# Fitting a nanobody to a mixed-charge helical surface

## The site and its chemistry

The target is a tetratricopeptide repeat protein from *Adineta*, a protein built from paired helices. The binder is a nanobody of 126 residues.

Target sequence: MGNYPKALSSHEKALEIRQQSLPPNHPNLAMSYNNIGLVYENMGNYSKARTFYEYAIQIGEQSLASNHPNLQNYRNNLEDVKNK

Starting binder sequence: QVQLVESGGGLVQAGGSLRLSCAVSGRTSSIKQSGWFRQAPGKEREFVAGISWSNGKTYVADSAKGRFTISRDNAKNSVYLQMDSLKPEDTALYYCAASDTFAGRYIDREDAYDYWGQGTQVTVSS

A model of the two together, with the target as the first chain:
């Protein structure tokens, strides 16, 4: 297993920095939320993973085409943890 | 385990001020954010204010902007809500909340919080 608390801390810091410098619906913010979701999924915290994937989707729906590969990836990630 | 205990509620006249306190105890080293929510009778619970524990950035609901200020005392592991220019519509049960997760701009979402206090009543009379 990797060092998930350190990975989580790193992604949370990136989110803080990006929020200060990017518009609120910027696609990189969606990516940051998705990355946090992936860390929680790897830790087995599926409830938090689901919450953060939903945040990624909400931003992605405002800033990406409905068939954009990244948005589809976020939706697939959400679907994977909803059944667990 | 994290425990939150609110205090400072009470009866106050419109235009007055109150300061709510939230004592945070237990495994506090993992806390990344805290906030205040409120629930008036017959209404859904709503976000009032939140604060990042890493950089101190605050987030305040539109209904409270300019009137309420959230702050944190790192040494005491306490979170405060200073409420000024109170109105009868601020009457509610006020809850402190905290989380091991920083939710960014979604700090105003109930599902962003892991730990909840019992609430303290604020009543604003006209």
């Amino acid at each position: 297993m990797g060092n998930y608390p350190k990975a989580l801390s790193s992604h949370e810091k990136a989110l803080e920095i990006r929020q200060q410098s990017l518009p609120p619906n910027h696609p990189n913010l969606a990516m940051s939320y998705n990355n946090i979701g992936l860390v929680y999924e790897n830790m087995g915290n599926y409830s938090k993973a689901r919450t953060f994937y939903e945040y990624a989707i909400q931003i992605g729906e405002q800033s990406l085409a409905s068939n954009h590969p990244n948005l589809q990836n976020y939706r697939n990630n959400l679907e994977d943890v909803k059944n667990k | 385990q994290v425990q939150l205990v609110e205090s400072g509620g009470g009866l106050v006249q419109a235009g007055g001020s109150l300061r709510l306190s939230c004592a945070v105890s237990g495994r506090t080293s993992s806390i990344k954010q805290s906030g205040w929510f409120r629930q008036a009778p017959g209404k859904e619970r709503e976000f009032v204010a939140g604060i990042s524990w890493s950089n101190g950035k605050t987030y305040v609901a539109d209904s409270a902007k300019g009137r309420f200020t959230i702050s944190r005392d790192n040494a005491k592991n306490s979170v405060y809500l200073q409420m000024d220019s109170l109105k009868p519509e601020d009457t509610a049960l006020y809850y402190c909340a905290a989380s091991d997760t920083f939710a960014g701009r979604y700090i105003d979402r109930e599902d962003a919080y892991d730990y909840w206090g019992q609430g303290t009543q604020v009543t604003v009379s006209s």

Numbering runs straight along each chain as shown, not by an antibody scheme. Every structure here is modelled, and every binding effect is a prediction drawn from those models, not a measurement.

The site poses a mixed problem. The target offers acidic residues (Glu12, Glu16, Glu54), a basic one (Lys48), an aromatic and aliphatic patch (Tyr33, Tyr55, Ile59), and uncharged polar side chains (Gln19, Gln58) near a loop proline, Pro24. A binder must match charge, grease and polarity within a small area.

The starting nanobody does this mostly with CDR3. Its Asp114 forms a salt bridge with target Lys48, Tyr106 sits against the aromatic patch, and Arg105 reaches Gln19, Tyr33 and Pro24. From CDR1, Lys32 pairs with Glu12; from CDR2, Ser54 hydrogen-bonds to Glu16. Each variant below is compared with the template, the best design so far.

## The aromatic patch and the glutamate face

The first variant is p.Tyr106Trp, in the middle of CDR3. The binder's Tyr106 lies against target Tyr33, Tyr55 and Ile59. The bottom line on p.Tyr106Trp is much poorer predicted binding, so the template keeps Tyr106. The model settles on no reliable placement for the variant, so its contacts can't be read. Tryptophan is aromatic too, but larger, and its extra bulk may be hard to accommodate.

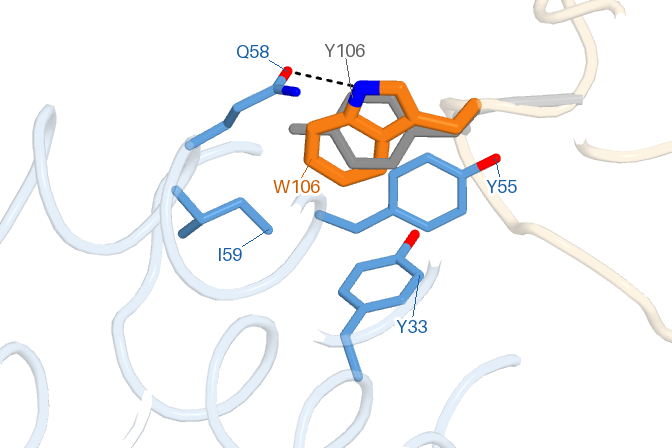
p.Tyr106Trp beside target Tyr33, Tyr55, Gln58 and Ile59, with the old side chain gray, the new one orange and the target's residues blue. Each close-up shows one of several predicted models, with close polar atoms joined by dashes; some don't hold up in repeat predictions, and the text doesn't count them.

Next comes p.Phe102Met, also in CDR3, where the binder's Phe102 rests on target Glu16. Predicted affinity for the target after p.Phe102Met is improved, and Met102 joins the template. The new side chain touches Glu12, Leu15 and Glu16, and the binder's Lys32 now also lies against Glu12, while Thr101 loses a hydrogen bond to Tyr40. Methionine is nonpolar like phenylalanine but more flexible, which may help it reach more of this surface.

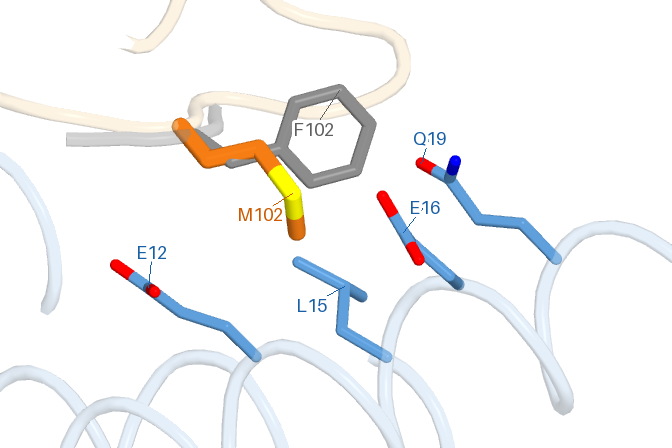
p.Phe102Met beside target Glu12, Leu15, Glu16 and Gln19.

## CDR2 and the neighbours of Lys48

The p.Tyr59Lys variant moves to CDR2, where the binder's Tyr59 makes only marginal contact with target Gln19. Binding after p.Tyr59Lys is predicted to be weaker, and Tyr59 stays. Lys59 holds no lasting contact with the target. Losing so slight a touch explains little by itself, so the cause remains open.

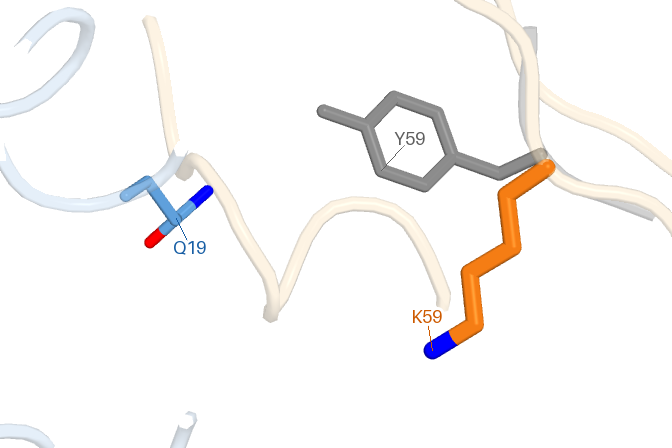
p.Tyr59Lys beside target Gln19.

In p.Thr101Ser, the mutation falls in CDR3 next to Met102. In the template, Thr101 leans on target Phe52. If p.Thr101Ser is made, binding to the target is likely to be better, according to the prediction, and Ser101 is carried forward. Ser101 keeps the contact with Phe52 and hydrogen-bonds to Lys48. Serine retains the hydroxyl but drops a methyl group, and the smaller side chain may fit more easily here.

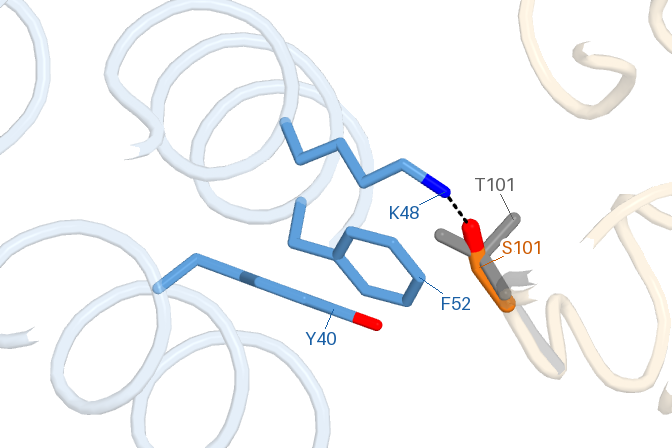
p.Thr101Ser beside target Tyr40, Lys48 and Phe52.

The p.Tyr59His variant returns to the CDR2 position that grazes Gln19. If the binder undergoes p.Tyr59His, its complex with the target is expected to form less readily, so Tyr59 remains. His59, like Lys59, finds no stable partner on the target. Two quite different polar replacements now fall short, though the contacts again give no full explanation.

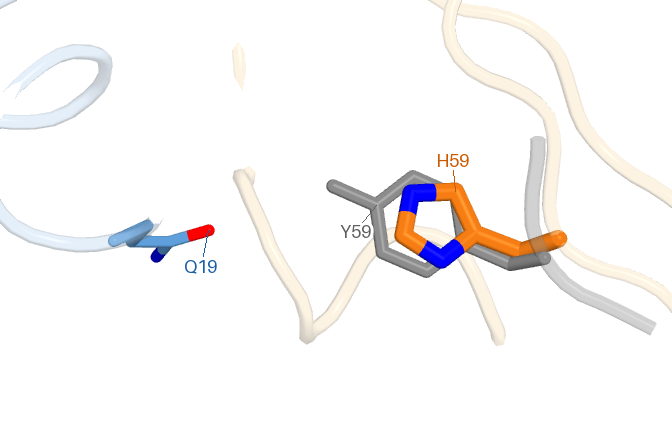
p.Tyr59His beside target Gln19.

The p.Ser99Leu variant changes the early part of CDR3, where the binder's Ser99 makes a faint contact with target Lys48. In the p.Ser99Leu variant, the bond with the target is predicted to be far weaker than in the template, which keeps Ser99. No trustworthy pose emerges, so there are no new contacts to interpret. Leucine is bulkier than serine and nonpolar, a doubtful neighbour for a charged lysine.

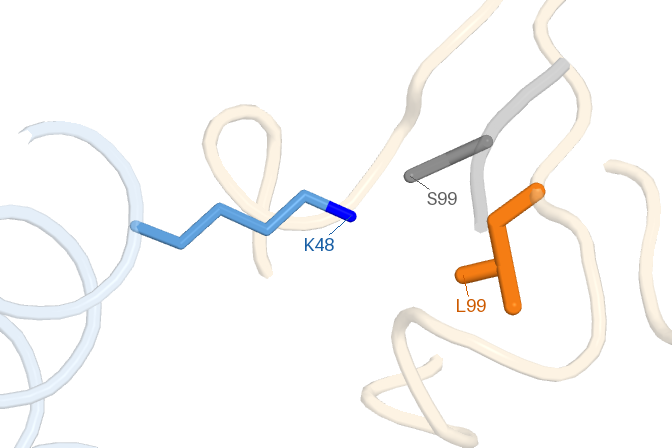
p.Ser99Leu beside target Lys48.

## Residue 106 against the tyrosines

The p.Tyr106Arg variant goes back to the aromatic patch, where the binder's Tyr106 touches target Tyr33, Tyr55 and Ile59. The bottom line on p.Tyr106Arg is much poorer predicted binding, and Tyr106 stays in place. Again the model can't place the variant dependably. Arginine brings a positive charge to a largely nonpolar contact, which probably costs more than it returns.

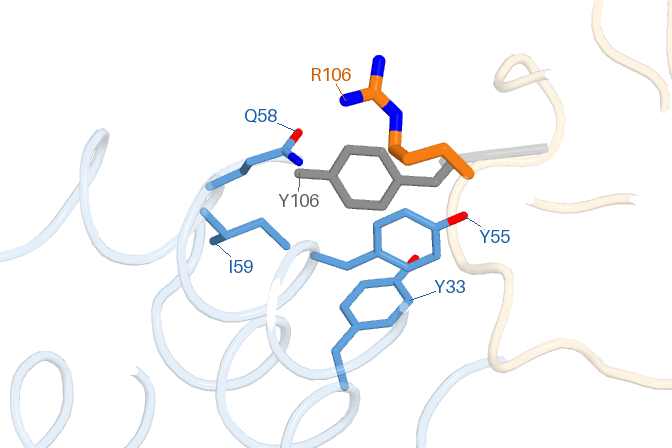
p.Tyr106Arg, laid onto the earlier design's pose, beside target Tyr33, Tyr55, Gln58 and Ile59.

With p.Tyr106Phe, the same side chain loses only its hydroxyl; the contacts at stake are still Tyr33, Tyr55 and Ile59. Predicted affinity for the target after p.Tyr106Phe is improved, and Phe106 enters the template. It keeps all three contacts and adds Gln58. Tyr106 showed no hydrogen bond to the target, so removing its polar group may simply suit this greasy setting.

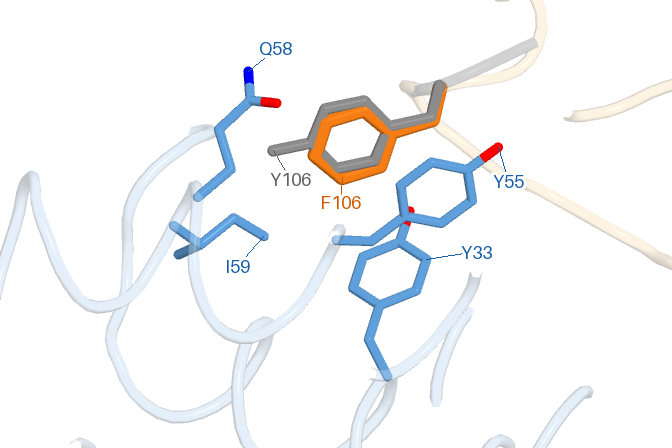
p.Tyr106Phe beside target Tyr33, Tyr55, Gln58 and Ile59.

The p.Phe106Met variant swaps the new ring, which touches Tyr33, Tyr55, Gln58 and Ile59, for a flexible chain. Binding after p.Phe106Met is predicted to be weaker, so Phe106 holds its place. Met106 still meets Tyr33, Tyr55 and Ile59 but not Gln58, and the binder's neighbouring Arg105 shifts from Pro24 and Asn25 toward Gln19. Methionine is nonpolar but lacks an aromatic ring, which may matter beside two tyrosines.

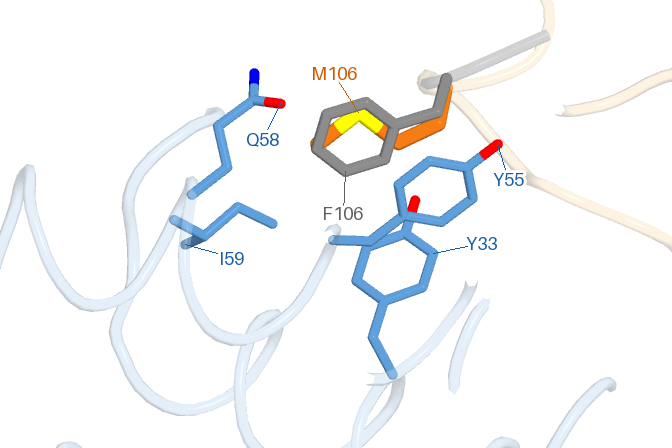
p.Phe106Met beside target Tyr33, Tyr55, Gln58 and Ile59.

## The acidic residues near Lys48

The p.Asp114Tyr variant alters the far end of CDR3, where the binder's Asp114 forms its salt bridge with target Lys48. If p.Asp114Tyr is made, binding to the target is likely to be poorer, by the model's estimate, and Asp114 is retained. Tyr114 lies against Lys48, while the binder's Asp100 takes up a salt bridge with the same lysine. That substitute apparently doesn't make up for losing the negative charge at 114.

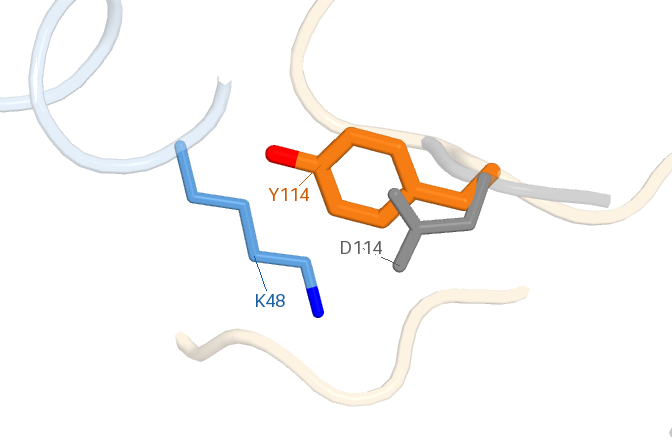
p.Asp114Tyr beside target Lys48.

The p.Asp100Val variant tests that nearby acid directly. In the template, Asp100 makes only slight contact with target Tyr40 and Lys48. If the binder undergoes p.Asp100Val, its complex with the target is expected to form less readily, so Asp100 stays. Val100 has the same slight contacts, though Ser101 comes away from Tyr40. The likeliest loss is a negative charge close to Lys48.

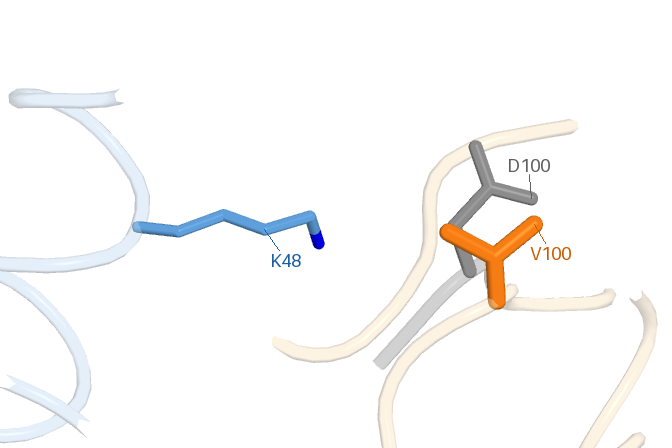
p.Asp100Val beside target Lys48.

## Residues 104 and 105, facing Gln19 and Pro24

The p.Gly104Asp variant changes a CDR3 glycine that just reaches target Gln19 and Tyr33. In the p.Gly104Asp variant, the bond with the target is predicted to be far weaker than in the template, and Gly104 is kept. Asp104 does gain contact with Gln19, including a hydrogen bond from its backbone, but Lys32 and Met102 both lose their packing against Glu12. Perhaps there is little room for a side chain here.

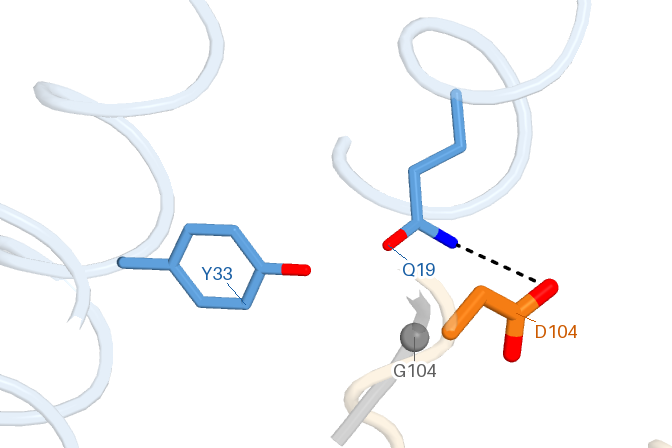
p.Gly104Asp beside target Gln19 and Tyr33.

One residue along, p.Arg105Lys changes a side chain that hydrogen-bonds to the backbone of target Pro24, lies against that proline and also bonds to Asn25. The backbone of Arg105 bonds to Gln19 and Tyr33. The bottom line on p.Arg105Lys is that predicted binding is about unaffected, so the template doesn't change. Lys105 keeps every hydrogen bond and loses only the packing on Pro24. The shared positive charge fits this near-neutral result.

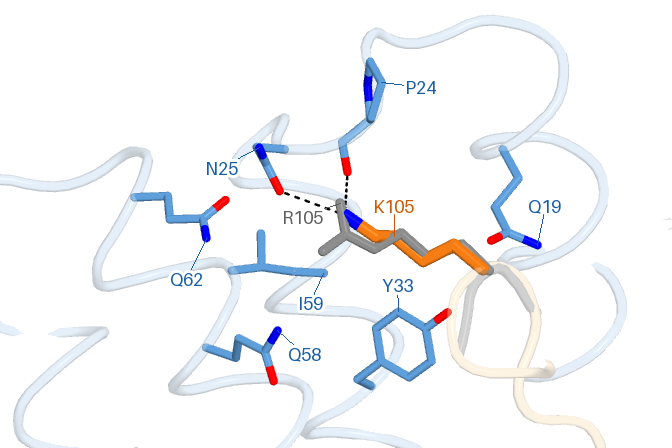
p.Arg105Lys beside target Gln19, Pro24, Asn25, Tyr33, Gln58, Ile59 and Gln62.

The p.Gly104Gln variant puts a longer, uncharged side chain at the glycine beside Gln19 and Tyr33. Predicted affinity for the target after p.Gly104Gln is greatly reduced, and Gly104 remains. Gln104 packs on Gln19 and its backbone bonds there, and Asn55 of CDR2 gains contacts with Glu16. Yet the neighbouring Ala103 loses its backbone hydrogen bond to Tyr33. Since this side chain is neutral, size looks a likelier problem than charge.

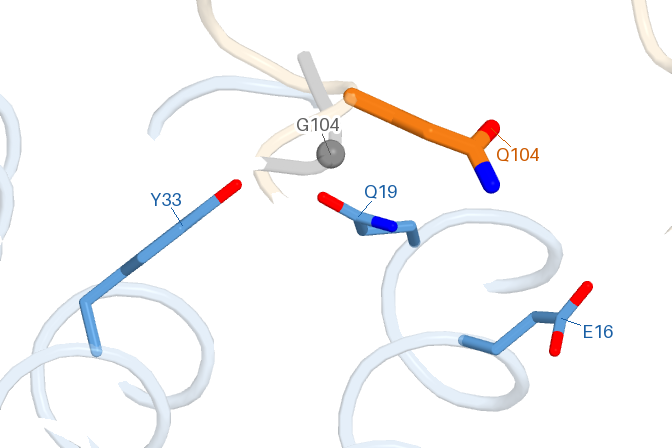
p.Gly104Gln beside target Glu16, Gln19 and Tyr33.

The p.Gly104Arg variant places a long, positive side chain at the same glycine, with the same light contacts at stake. Binding after p.Gly104Arg is predicted to be much weaker, leaving Gly104 in the template. This time the model offers no dependable pose. Acidic, neutral and basic replacements have all failed to help, which fits a need for smallness.

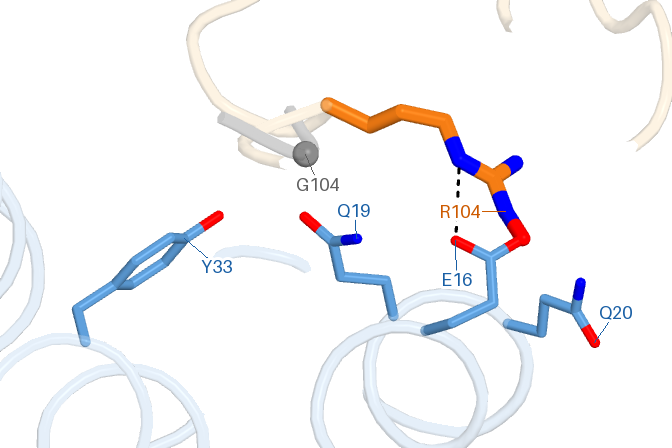
p.Gly104Arg beside target Glu16, Gln19, Gln20 and Tyr33.

The p.Arg105Gln variant returns to the side chain that reaches Pro24 and Asn25, this time removing its charge. If p.Arg105Gln is made, binding to the target is likely to be better, the prediction says, and Gln105 joins the template. Its side chain bonds to Gln19 and the backbone of Pro24, and still packs on that proline; its backbone keeps the bond to Tyr33. The contact with Asn25 is gone. A neutral, polar side chain may simply suit these uncharged neighbours.

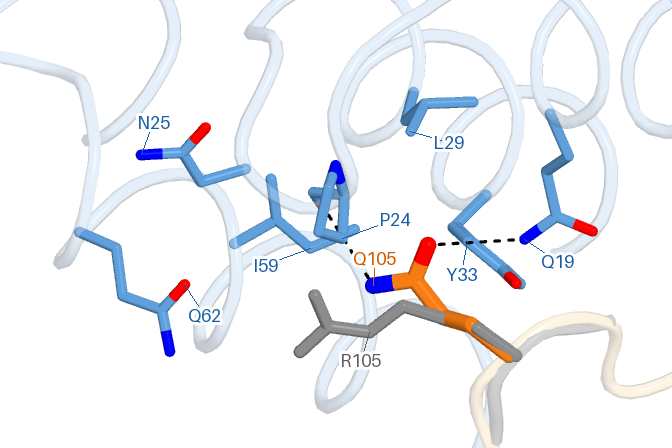
p.Arg105Gln beside target Gln19, Pro24, Asn25, Leu29, Tyr33, Ile59 and Gln62.

The p.Gln105Gly variant strips away the side chain that holds Gln19 and Pro24. If the binder undergoes p.Gln105Gly, its complex with the target is expected to form less readily, so Gln105 stays. Only the backbone hydrogen bond to Tyr33 survives. The missing side-chain contacts are the probable reason.

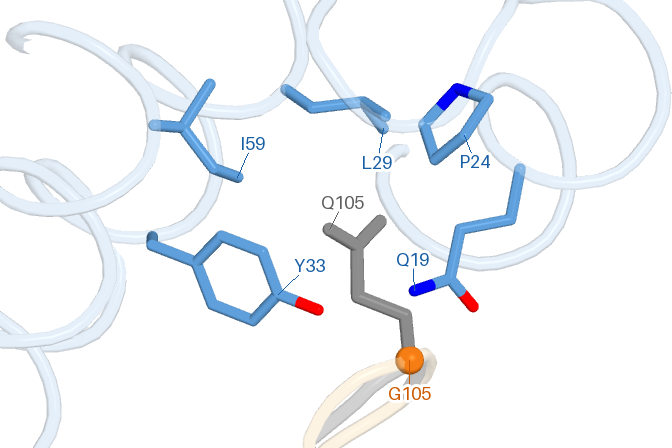
p.Gln105Gly beside target Gln19, Pro24, Leu29, Tyr33 and Ile59.

## Asp114 and Lys48 in the updated template

The p.Asp114Tyr variant is made again, now with Gln105 in the background; the salt bridge to target Lys48 is once more at stake. In the p.Asp114Tyr variant, the bond with the target is predicted to be weaker than in the template, which retains Asp114. Tyr114 rests on Lys48 and Asp100 again pairs with it, but Ser101 gives up its own contacts with that lysine. As before, a negative charge at 114 seems hard to replace.

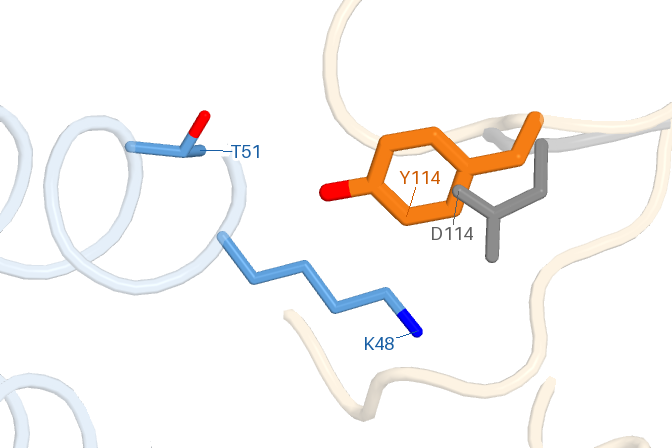
p.Asp114Tyr beside target Lys48 and Thr51.

## The resulting complex

The best design overall carries p.Thr101Ser/p.Phe102Met/p.Arg105Gln/p.Tyr106Phe, and its predicted binding is far better than that of the starting nanobody.

Final binder sequence: QVQLVESGGGLVQAGGSLRLSCAVSGRTSSIKQSGWFRQAPGKEREFVAGISWSNGKTYVADSAKGRFTISRDNAKNSVYLQMDSLKPEDTALYYCAASDSMAGQFIDREDAYDYWGQGTQVTVSS

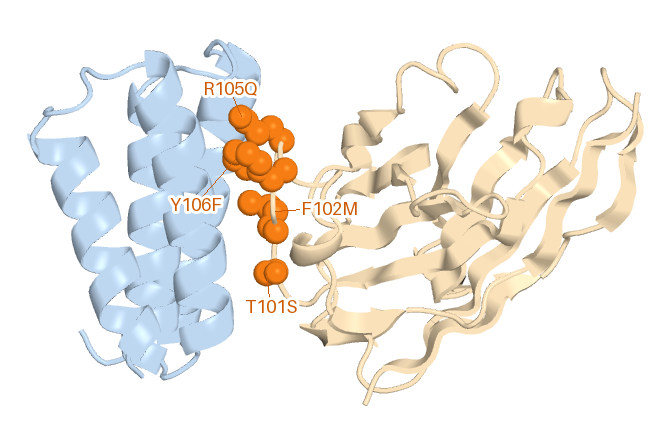
The whole final complex, target pale blue and binder pale orange, with the side chains that differ from the start as orange spheres.

## What this target wants from a binder

The predictions favor a CDR3 that carries most of the interface, with each position matched to its neighbours. Position 106 wants a flat, nonpolar ring against Tyr33, Tyr55 and Ile59: phenylalanine does better than tyrosine or methionine, while tryptophan and arginine do badly. Position 102 favors flexible, nonpolar methionine over phenylalanine beside Glu12, Leu15 and Glu16.

Near Lys48, the models favor acids at 114 and 100 and a small hydroxyl side chain at 101; leucine at 99 is best avoided. Position 105 favors neutral, polar glutamine to engage Gln19 and Pro24. Arginine and lysine there are about equal and a step behind, and glycine gives up too much. Position 104 should stay glycine, since every side chain tried there is costly even when it gains contacts. In CDR2, Tyr59 is worth keeping, though the reason is unclear.

Lys32, Ser54, Arg109 and Asp111 also contact the target in the final model, but no variant changes them, so their importance is untested. Asp111 bonds to Tyr55 yet sits near the like-charged Glu54, which leaves its net value an open question.